Editing an antibody Fv against Escherichia coli protein ImpC

The target, ImpC: MIRIEILFDRQSTKNLKSGTLQALQNEIEQRLKPHYPEIWLRIDQGSAPSVSVTGARNDKDKERILSLLEEIWQDDSWLPAA

The starting Fv, with heavy (HC) and light (LC) chains each numbered sequentially: VH: QVQLQESGPGLVKPSETLSLTCTVSGFSVSDLNLHWVRQAPGKGLEWLGVILPIRLTRYNTPFTSRLTISVDTSKNQFSLKLSSVTAADTAVYYCARSYSRAFLHWGQGTLVTVSS VL: EIVLTQSPDFQSVTPKEKVTITCRASQSVSSYLHWYQQKPDQSPKLLIKHASTLHSGIPSRFSGSGSGTDFTLTINSLEAEDAATYYCQQSNSYPYTFGQGTKLEIK

Computed backbone of the complex, before any changes:
């Protein structure tokens, strides 16, 4: 089972608009589940911002997952325009 | 509204490290796609790299060994460090924010001259 | 790396005329092609995003078209304030790249 953990710095999350973290979760699920239907996803606050992908079968799948996550930020229309 | 402003020394000696800071207001640096772009005098625009939320980075190929982009959330700033500079690194440096893949917000730019 | 080639490099134009600038990509960039205007001693300013979407606050005399490899920026009825350098830029794939620029001057 692929496990994806995304942590936000507590200071940066103080000013996030309501629903931003849920929108991120929905976007990740929409993009990843067609390729990886059994994923565990945690989006939370931590002491430092990070992204972690574990439980991938091999390095190639891990890089594919990271590339899909990166595209979510490139196509970040799911975030409010500032 | 997002606003960006570059700061740093305007003169750097060859072989040293160019260090610039971009101060962001109106939004948290941790929520933005933040880029550095430069323009040599009389030349076109050159993309240097991006830092995404959660500190994923991508650098343009010629810079992968010399460029570091980082974030300081306590000051709401992000920075560029470019090591081993030469006269070819003389340029106006812009910080920029992208949204939906396009560069919506730009700093005013700061000229950095590499000269002994 | 995706190379963007603009045409022309330079054009001197009369006010009220229509101006067309082209941008050709070395491989498909889908619709991830954007246009910027840069006046002397100023930062670039977004005009058109995603090939054809006019950015908020940009005059309607500006328009964009194309997809894939061939893109066009059009200025209908050029104004004196449109004298600037224009850049196309792709964000389809890293590294992001810009065209070499097109300088417009007013006769």
């Amino acid at each position: 089972m692929i496990r994806i953990e995304i942590l936000f710095d507590r200071q940066s999350t103080k000013n996030l608009k309501s629903g931003t973290l849920q929108a991120l979760q929905n976007e990740i699920e929409q993009r990843l589940k067609p390729h990886y239907p059994e994923i565990w996803l945690r989006i939370d606050q931590g002491s430092a911002p990070s992204v972690s992908v574990t439980g991938a079968r091999n390095d190639k799948d891990k890089e594919r997952i990271l590339s899909l996550l990166e595209e979510i930020w490139q196509d970040d229309s799911w975030l409010p325009a500032a | 509204q997002v606003q960006l402003q570059e700061s740093g020394p305007g003169l750097v000696k060859p072989s040293e490290t160019l260090s610039l800071t971009c101060t962001v207001s109106g939004f948290s640096v941790s929520d933005l796609n933040l880029h550095w772009v430069r323009q040599a005098p009389g030349k076109g625009l050159e993309w240097l790299g991006v830092i995404l939320p959660i500190r994923l980075t991508r650098y343009n190929t010629p810079f992968t060994s010399r460029l570091t982009i980082s974030v300081d959330t306590s000051k709401n700033q992000f920075s560029l460090k470019l090591s081993s500079v030469t006269a070819a690194d003389t340029a106006v440096y812009y910080c920029a924010r992208s949204y939906s893949r396009a560069f919506l917000h730009w700093g005013q730019g700061t000229l950095v001259t590499v000269s002994s | 790396e995706i190379v963007l080639t603009q045409s022309p490099d330079f054009q001197s134009v009369t006010p009220k005329e229509k101006v067309t600038i082209t941008c050709r990509a070395s491989q498909s960039v889908s619709s991830y092609l954007h246009w910027y205007q840069q006046k002397p001693d100023q930062s670039p300013k977004l005009l058109i995003k995603h090939a054809s979407t006019l950015h908020s606050g940009i005059p309607s005399r500006f328009s964009g078209s194309g997809s894939g490899t061939d893109f066009t920026l059009t200025i209908n009825s050029l104004e004196a304030e449109d004298a600037a350098t224009y850049y196309c830029q792709q964000s389809n794939s890293y590294p992001y790249t810009f065209g070499q620029g097109t300088k417009l001057e007013i006769k």

None of these binders was made or tested; their structures and binding effects are all predictions.

Round 1. Does HC R58K make the binder hold the target better?

Prediction: No, binding stays roughly where it was. HC Arg58 lies against target Glu70 and forms a salt bridge with it. Lysine loses the packing but keeps the bridge, suggesting that either positive side chain serves. Only improvements are carried forward, so the starting design remains the current lead.

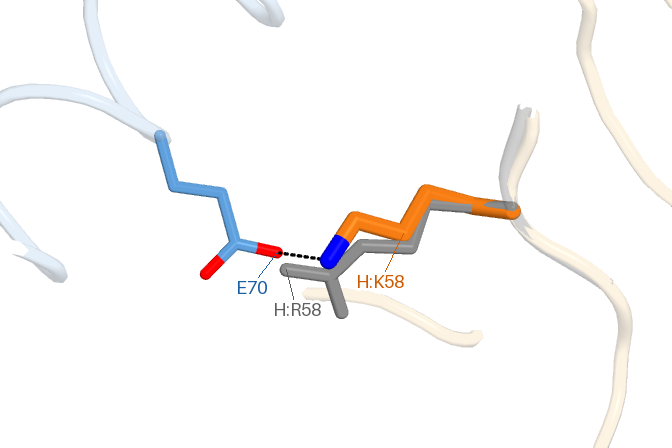
HC R58K beside target Glu70, with the old side chain gray, the new one orange and target residues blue. In every panel, a dashed line is a polar contact in that particular model; the text follows the consensus of the predictions, so the two can differ.

Round 2. Is binding diminished in the HC R101K variant?

Prediction: No, it is undiminished. HC Arg101 has a backbone hydrogen bond to target Gln74 and a salt bridge to Asp75. Lysine gives these up but still touches both residues and pairs with target Glu71, so this acidic patch seems to offer alternative partners.

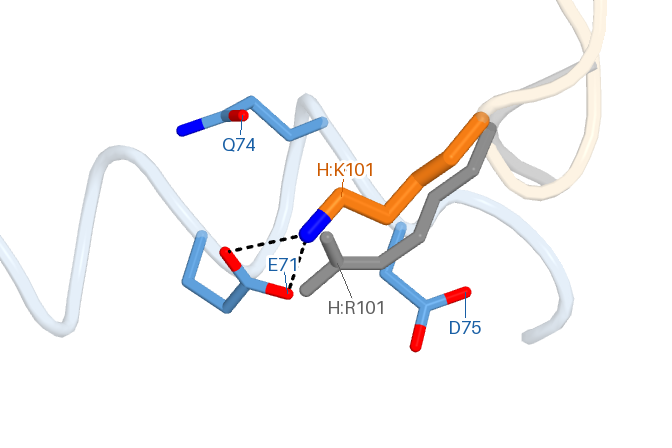
HC R101K with target Glu71, Gln74 and Asp75.

Round 3. What is HC R97F likely to do to binding?

Prediction: Likely nothing. HC Arg97 only grazes target Ala82, and phenylalanine finds no lasting contact, so there is apparently little at stake.

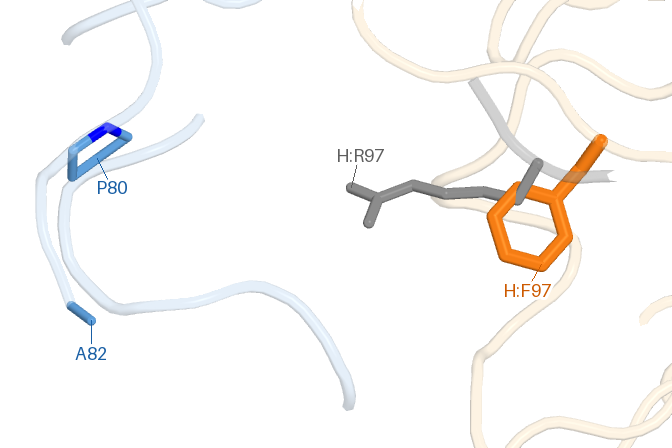
HC R97F near target Pro80 and Ala82.

Round 4. Does HC I54L impair binding?

Prediction: No, binding is left intact. HC Ile54 rests on a hydrophobic patch formed by target Ile6, Phe8, Val51 and Trp73. Leucine, similar in size and equally nonpolar, covers the same residues and reaches Pro49 without a net benefit.

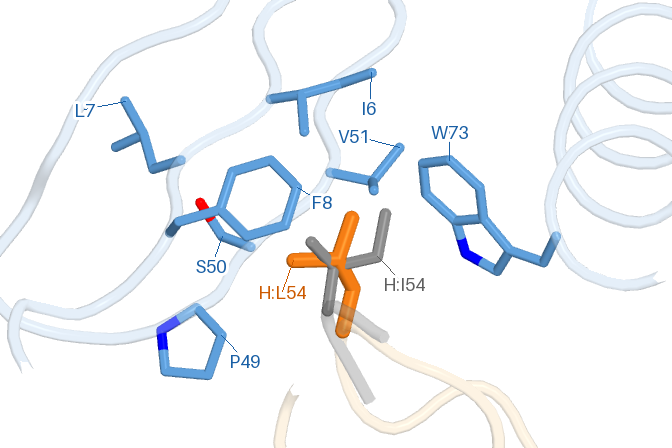
HC I54L among target Ile6, Phe8, Pro49, Val51 and Trp73.

Round 5. Does HC R101Y improve binding?

Prediction: No, it makes binding worse. Tyrosine removes the charge that HC Arg101 presents to target Asp75. The variant cannot be placed reliably, so its contacts are unknown, but the tolerance of lysine suggests that this position needs a flexible, positive side chain.

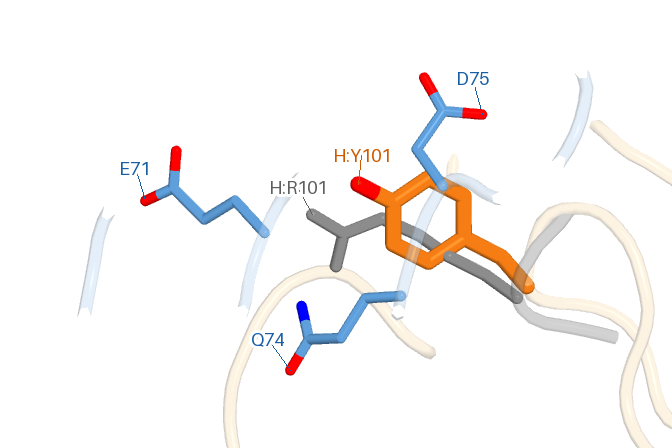
HC R101Y with target Glu71, Gln74 and Asp75.

Round 6. Is binding diminished with LC Y94H?

Prediction: Yes, it is diminished. LC Tyr94 lies against target Glu70 and Gln74. The smaller histidine ring may cover this helical surface less well, though the modelled arrangement is too uncertain to confirm that.

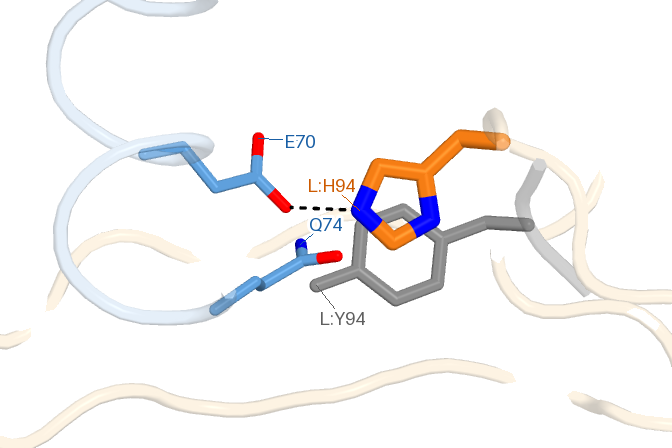
LC Y94H beside target Glu70 and Gln74.

Round 7. What is LC Y94T likely to do to binding?

Prediction: Likely diminish it slightly. Again no dependable structure emerges. Threonine keeps a hydroxyl but probably lacks the reach of tyrosine across target Glu70 and Gln74.

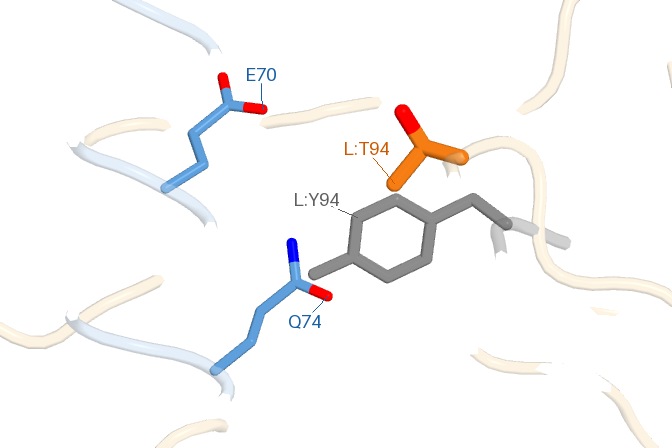
LC Y94T beside target Glu70 and Gln74.

Round 8. Does HC S28T impair binding?

Prediction: No, binding is preserved. HC Ser28 has no stable partner, whereas threonine, with its extra methyl group, touches target Ser12. That small gain comes with some lost packing at HC Ile54.

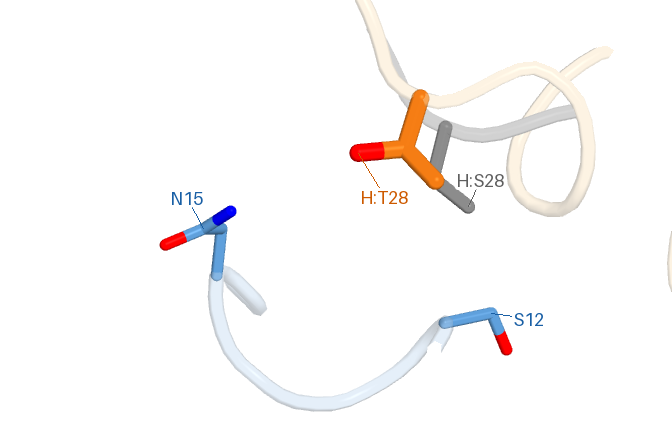
HC S28T near target Ser12 and Asn15.

Round 9. Does LC Y96H make the binder stick better?

Prediction: No, binding stays about the same. LC Tyr96 hydrogen-bonds to target Gln74, which histidine hardly reaches. That bond therefore appears dispensable.

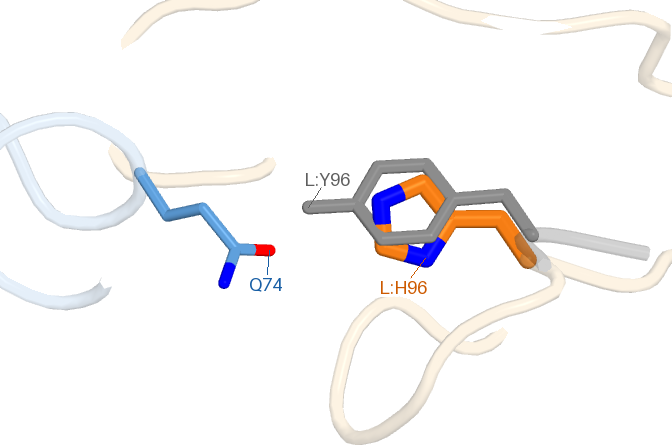
LC Y96H beside target Gln74.

Round 10. Is binding diminished in the HC D31E variant?

Prediction: No, it is slightly enhanced. HC Asp31 rests against target Leu16. Glutamate keeps that contact, also lies along target Lys17 and hydrogen-bonds to its backbone. The extra methylene plausibly brings the carboxylate within reach of this loop. HC D31E joins the current lead.

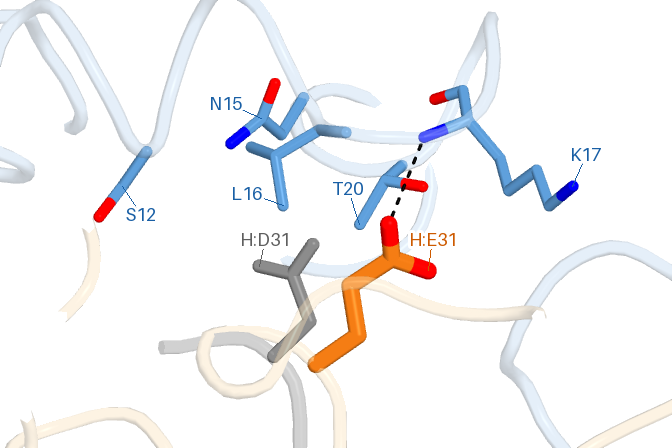
HC D31E with target Ser12, Asn15, Leu16, Lys17 and Thr20.

Round 11. How is LC N92H likely to affect binding?

Prediction: Likely very little. Neither LC Asn92 nor the histidine replacing it makes sustained contact with the target, which fits the lack of effect.

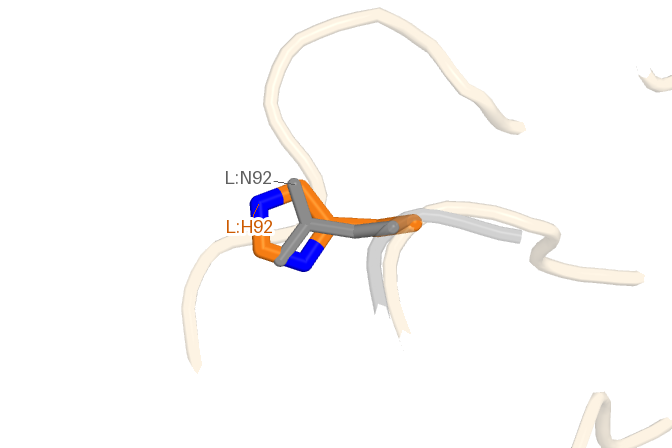
LC N92H, with no target residue close enough to be drawn.

Round 12. Does HC Y99K impair binding?

Prediction: No, binding is left intact. HC Tyr99 sits against target Asp76 and Ser77. Lysine retains only the Asp76 contact and forms no salt bridge, a reminder that neighboring opposite charges do not always pair.

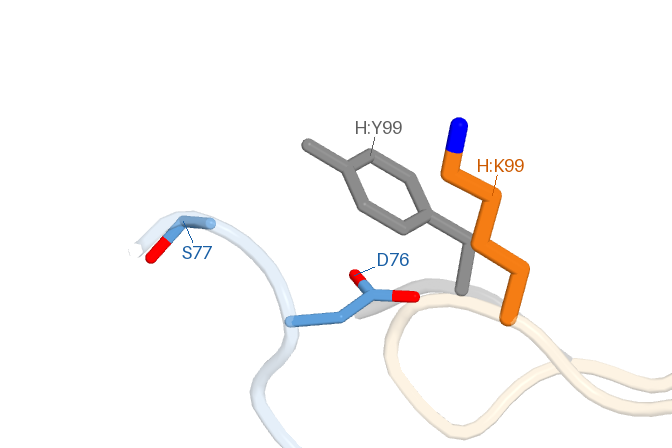
HC Y99K beside target Asp76 and Ser77.

Round 13. Does HC S30V strengthen binding?

Prediction: No, it stays roughly level. In the current lead, HC Ser30 touches and hydrogen-bonds to target Ser12. Valine cannot make that bond but contacts both Ser12 and Leu16, apparently an even exchange of polar for nonpolar contact.

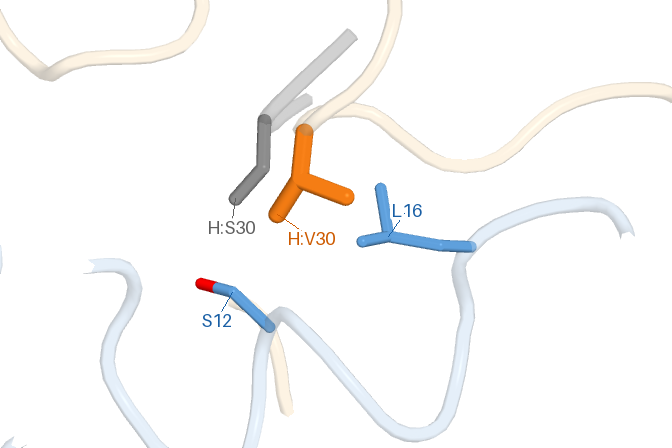
HC S30V with target Ser12 and Leu16.

Round 14. Is binding diminished with HC P53F?

Prediction: No, it is greatly enhanced. HC Pro53 touches only target Trp73, while phenylalanine extends into the cluster of target Phe8, Trp73, Trp78 and Leu79. Burying a large ring among these aromatic and aliphatic side chains probably explains the gain, although removing proline may also let the binder's loop adjust. Elsewhere, LC Tyr94 gains a hydrogen bond to target Glu70, and HC Ser30 loses its bond to target Ser12. The current lead now carries HC D31E and HC P53F.

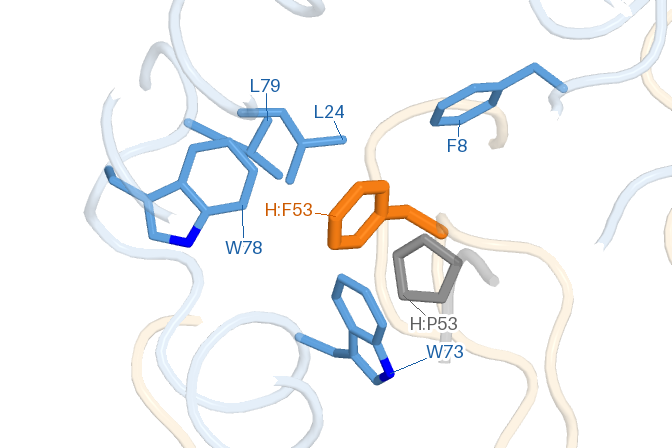
HC P53F among target Phe8, Leu24, Trp73, Trp78 and Leu79.

Round 15. What is HC N33H likely to do to binding?

Prediction: Likely diminish it severely. HC Asn33 hydrogen-bonds to the backbone of target Trp73. Histidine keeps this bond and adds packing against Trp73 and Asp76, so its own contacts do not explain the drop. However, HC Phe53 loses touch with target Trp73, and HC Arg101 loses its backbone bond to target Gln74 and its packing against Asp75. The bulkier ring may be crowding the center of the interface.

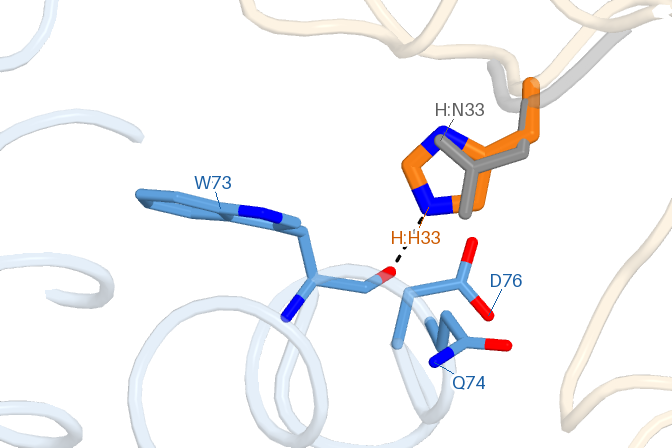
HC N33H with target Trp73, Gln74 and Asp76.

Round 16. Does HC Y99E impair binding?

Prediction: No, binding holds steady. Glutamate gives up the packing of HC Tyr99 against target Asp76 and Ser77 and merely brushes Asp76. With tyrosine, lysine and glutamate faring alike, neither the ring nor the charge seems important here.

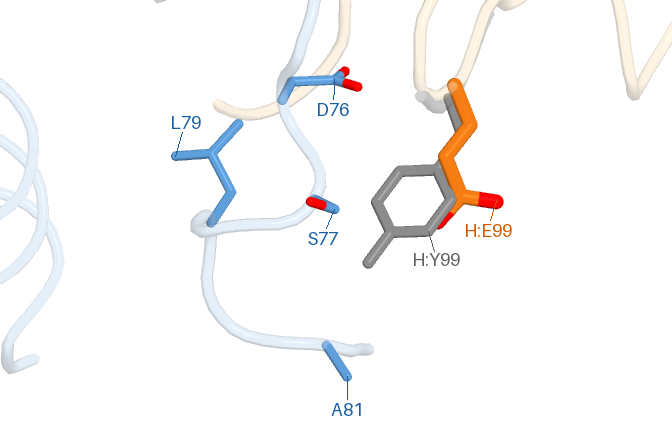
HC Y99E near target Asp76, Ser77, Leu79 and Ala81.

Round 17. Does HC F27R make the binder hold on better?

Prediction: No, binding is about unchanged. HC Phe27 contacts target Lys17, Ala81 and Ala82. Arginine keeps Ala82 but puts a positive charge close to Lys17. HC Glu31 meanwhile trades its hydrogen bonds for a salt bridge with that lysine, which may offset the repulsion.

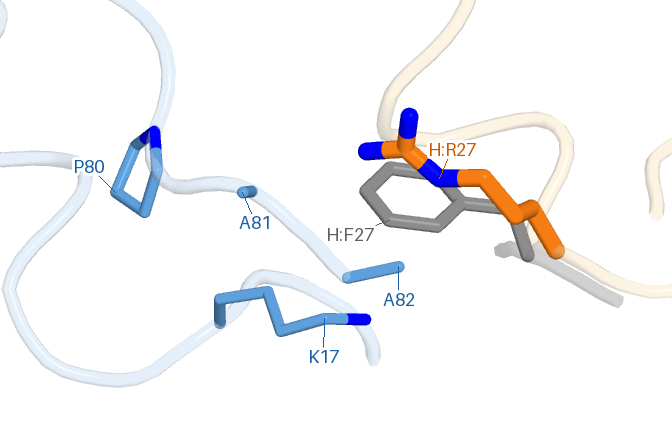
HC F27R with target Lys17, Pro80, Ala81 and Ala82.

Round 18. Is binding diminished when LC Y94T is tried again, now alongside HC D31E and HC P53F?

Prediction: Yes, it is diminished relative to the current lead. LC Tyr94 here hydrogen-bonds to target Glu70 and lies across Glu70 and Gln74. Threonine retains only a faint contact with Gln74, supporting the idea that this position needs the length of tyrosine.

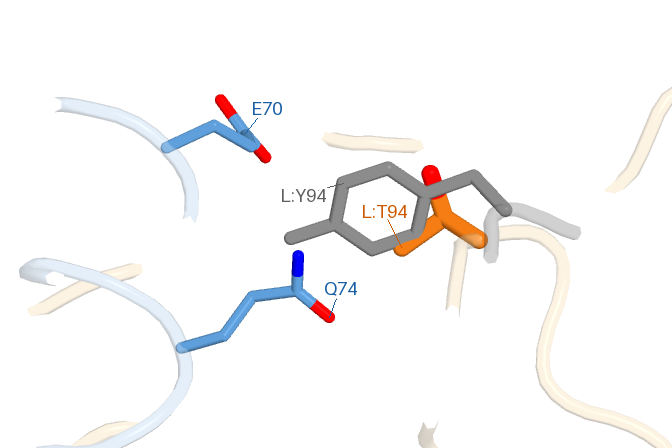
LC Y94T with target Glu70 and Gln74.

Round 19. What is LC Y32K likely to do to binding?

Prediction: Likely enhance it slightly. LC Tyr32 only skims target Asp75, whereas lysine forms a salt bridge with target Glu71. HC Arg101 also gains a bridge to Glu71, swaps its backbone bond with target Gln74 for another hydrogen bond to that residue, and loses packing against Asp75. Extra positive charge seems to suit this acidic surface. LC Y32K joins the current lead.

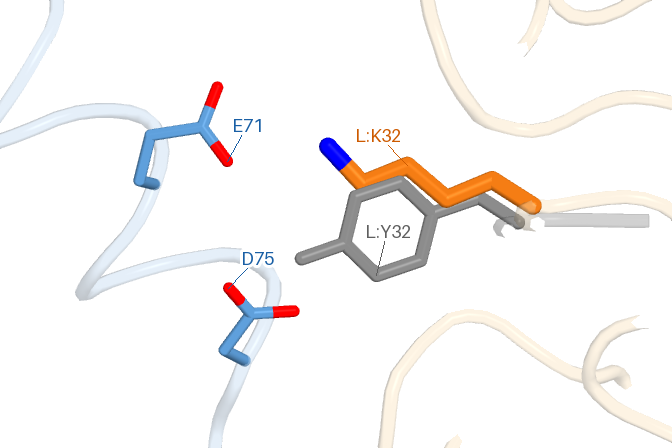
LC Y32K beside target Glu71 and Asp75.

The best design combines HC D31E, HC P53F and LC Y32K. Its interface is modelled with confidence, and it is predicted to bind far better than the starting Fv.

Its sequence: VH: QVQLQESGPGLVKPSETLSLTCTVSGFSVSELNLHWVRQAPGKGLEWLGVILFIRLTRYNTPFTSRLTISVDTSKNQFSLKLSSVTAADTAVYYCARSYSRAFLHWGQGTLVTVSS VL: EIVLTQSPDFQSVTPKEKVTITCRASQSVSSKLHWYQQKPDQSPKLLIKHASTLHSGIPSRFSGSGSGTDFTLTINSLEAEDAATYYCQQSNSYPYTFGQGTKLEIK

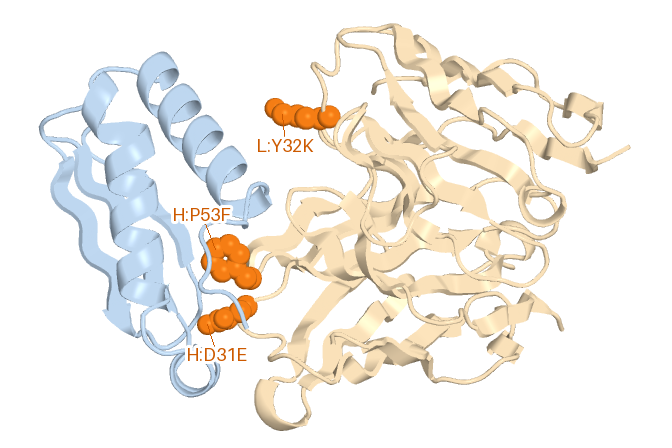
The whole final complex, with the target pale blue, the binder pale orange and the side chains changed by HC D31E, HC P53F and LC Y32K as orange spheres.

Above all, the predictions favor filling the hydrophobic surface around target Phe8, Trp73 and Trp78. The aromatic ring of HC Phe53 brings the largest gain, flanked by aliphatic HC Leu52 and either isoleucine or leucine at HC 54. Nearby, they favor a compact asparagine at HC 33, bonded to the target backbone.

Along the acidic stretch of target Glu70, Glu71 and Asp75, they favor positive side chains: arginine or lysine at HC 58 and HC 101, and lysine at LC 32. Tyrosine is preferred at LC 94, where it spans target Glu70 and Gln74. Glutamate at HC 31 adds a little, probably by reaching the backbone of target Lys17.

The edits tried at HC 27, 28, 30, 97 and 99 and at LC 92 and 96 make little predicted difference. The changes to avoid, as modelled, are tyrosine in place of the charge at HC 101, the shorter histidine or threonine at LC 94 and, most of all, the bulkier histidine at HC 33.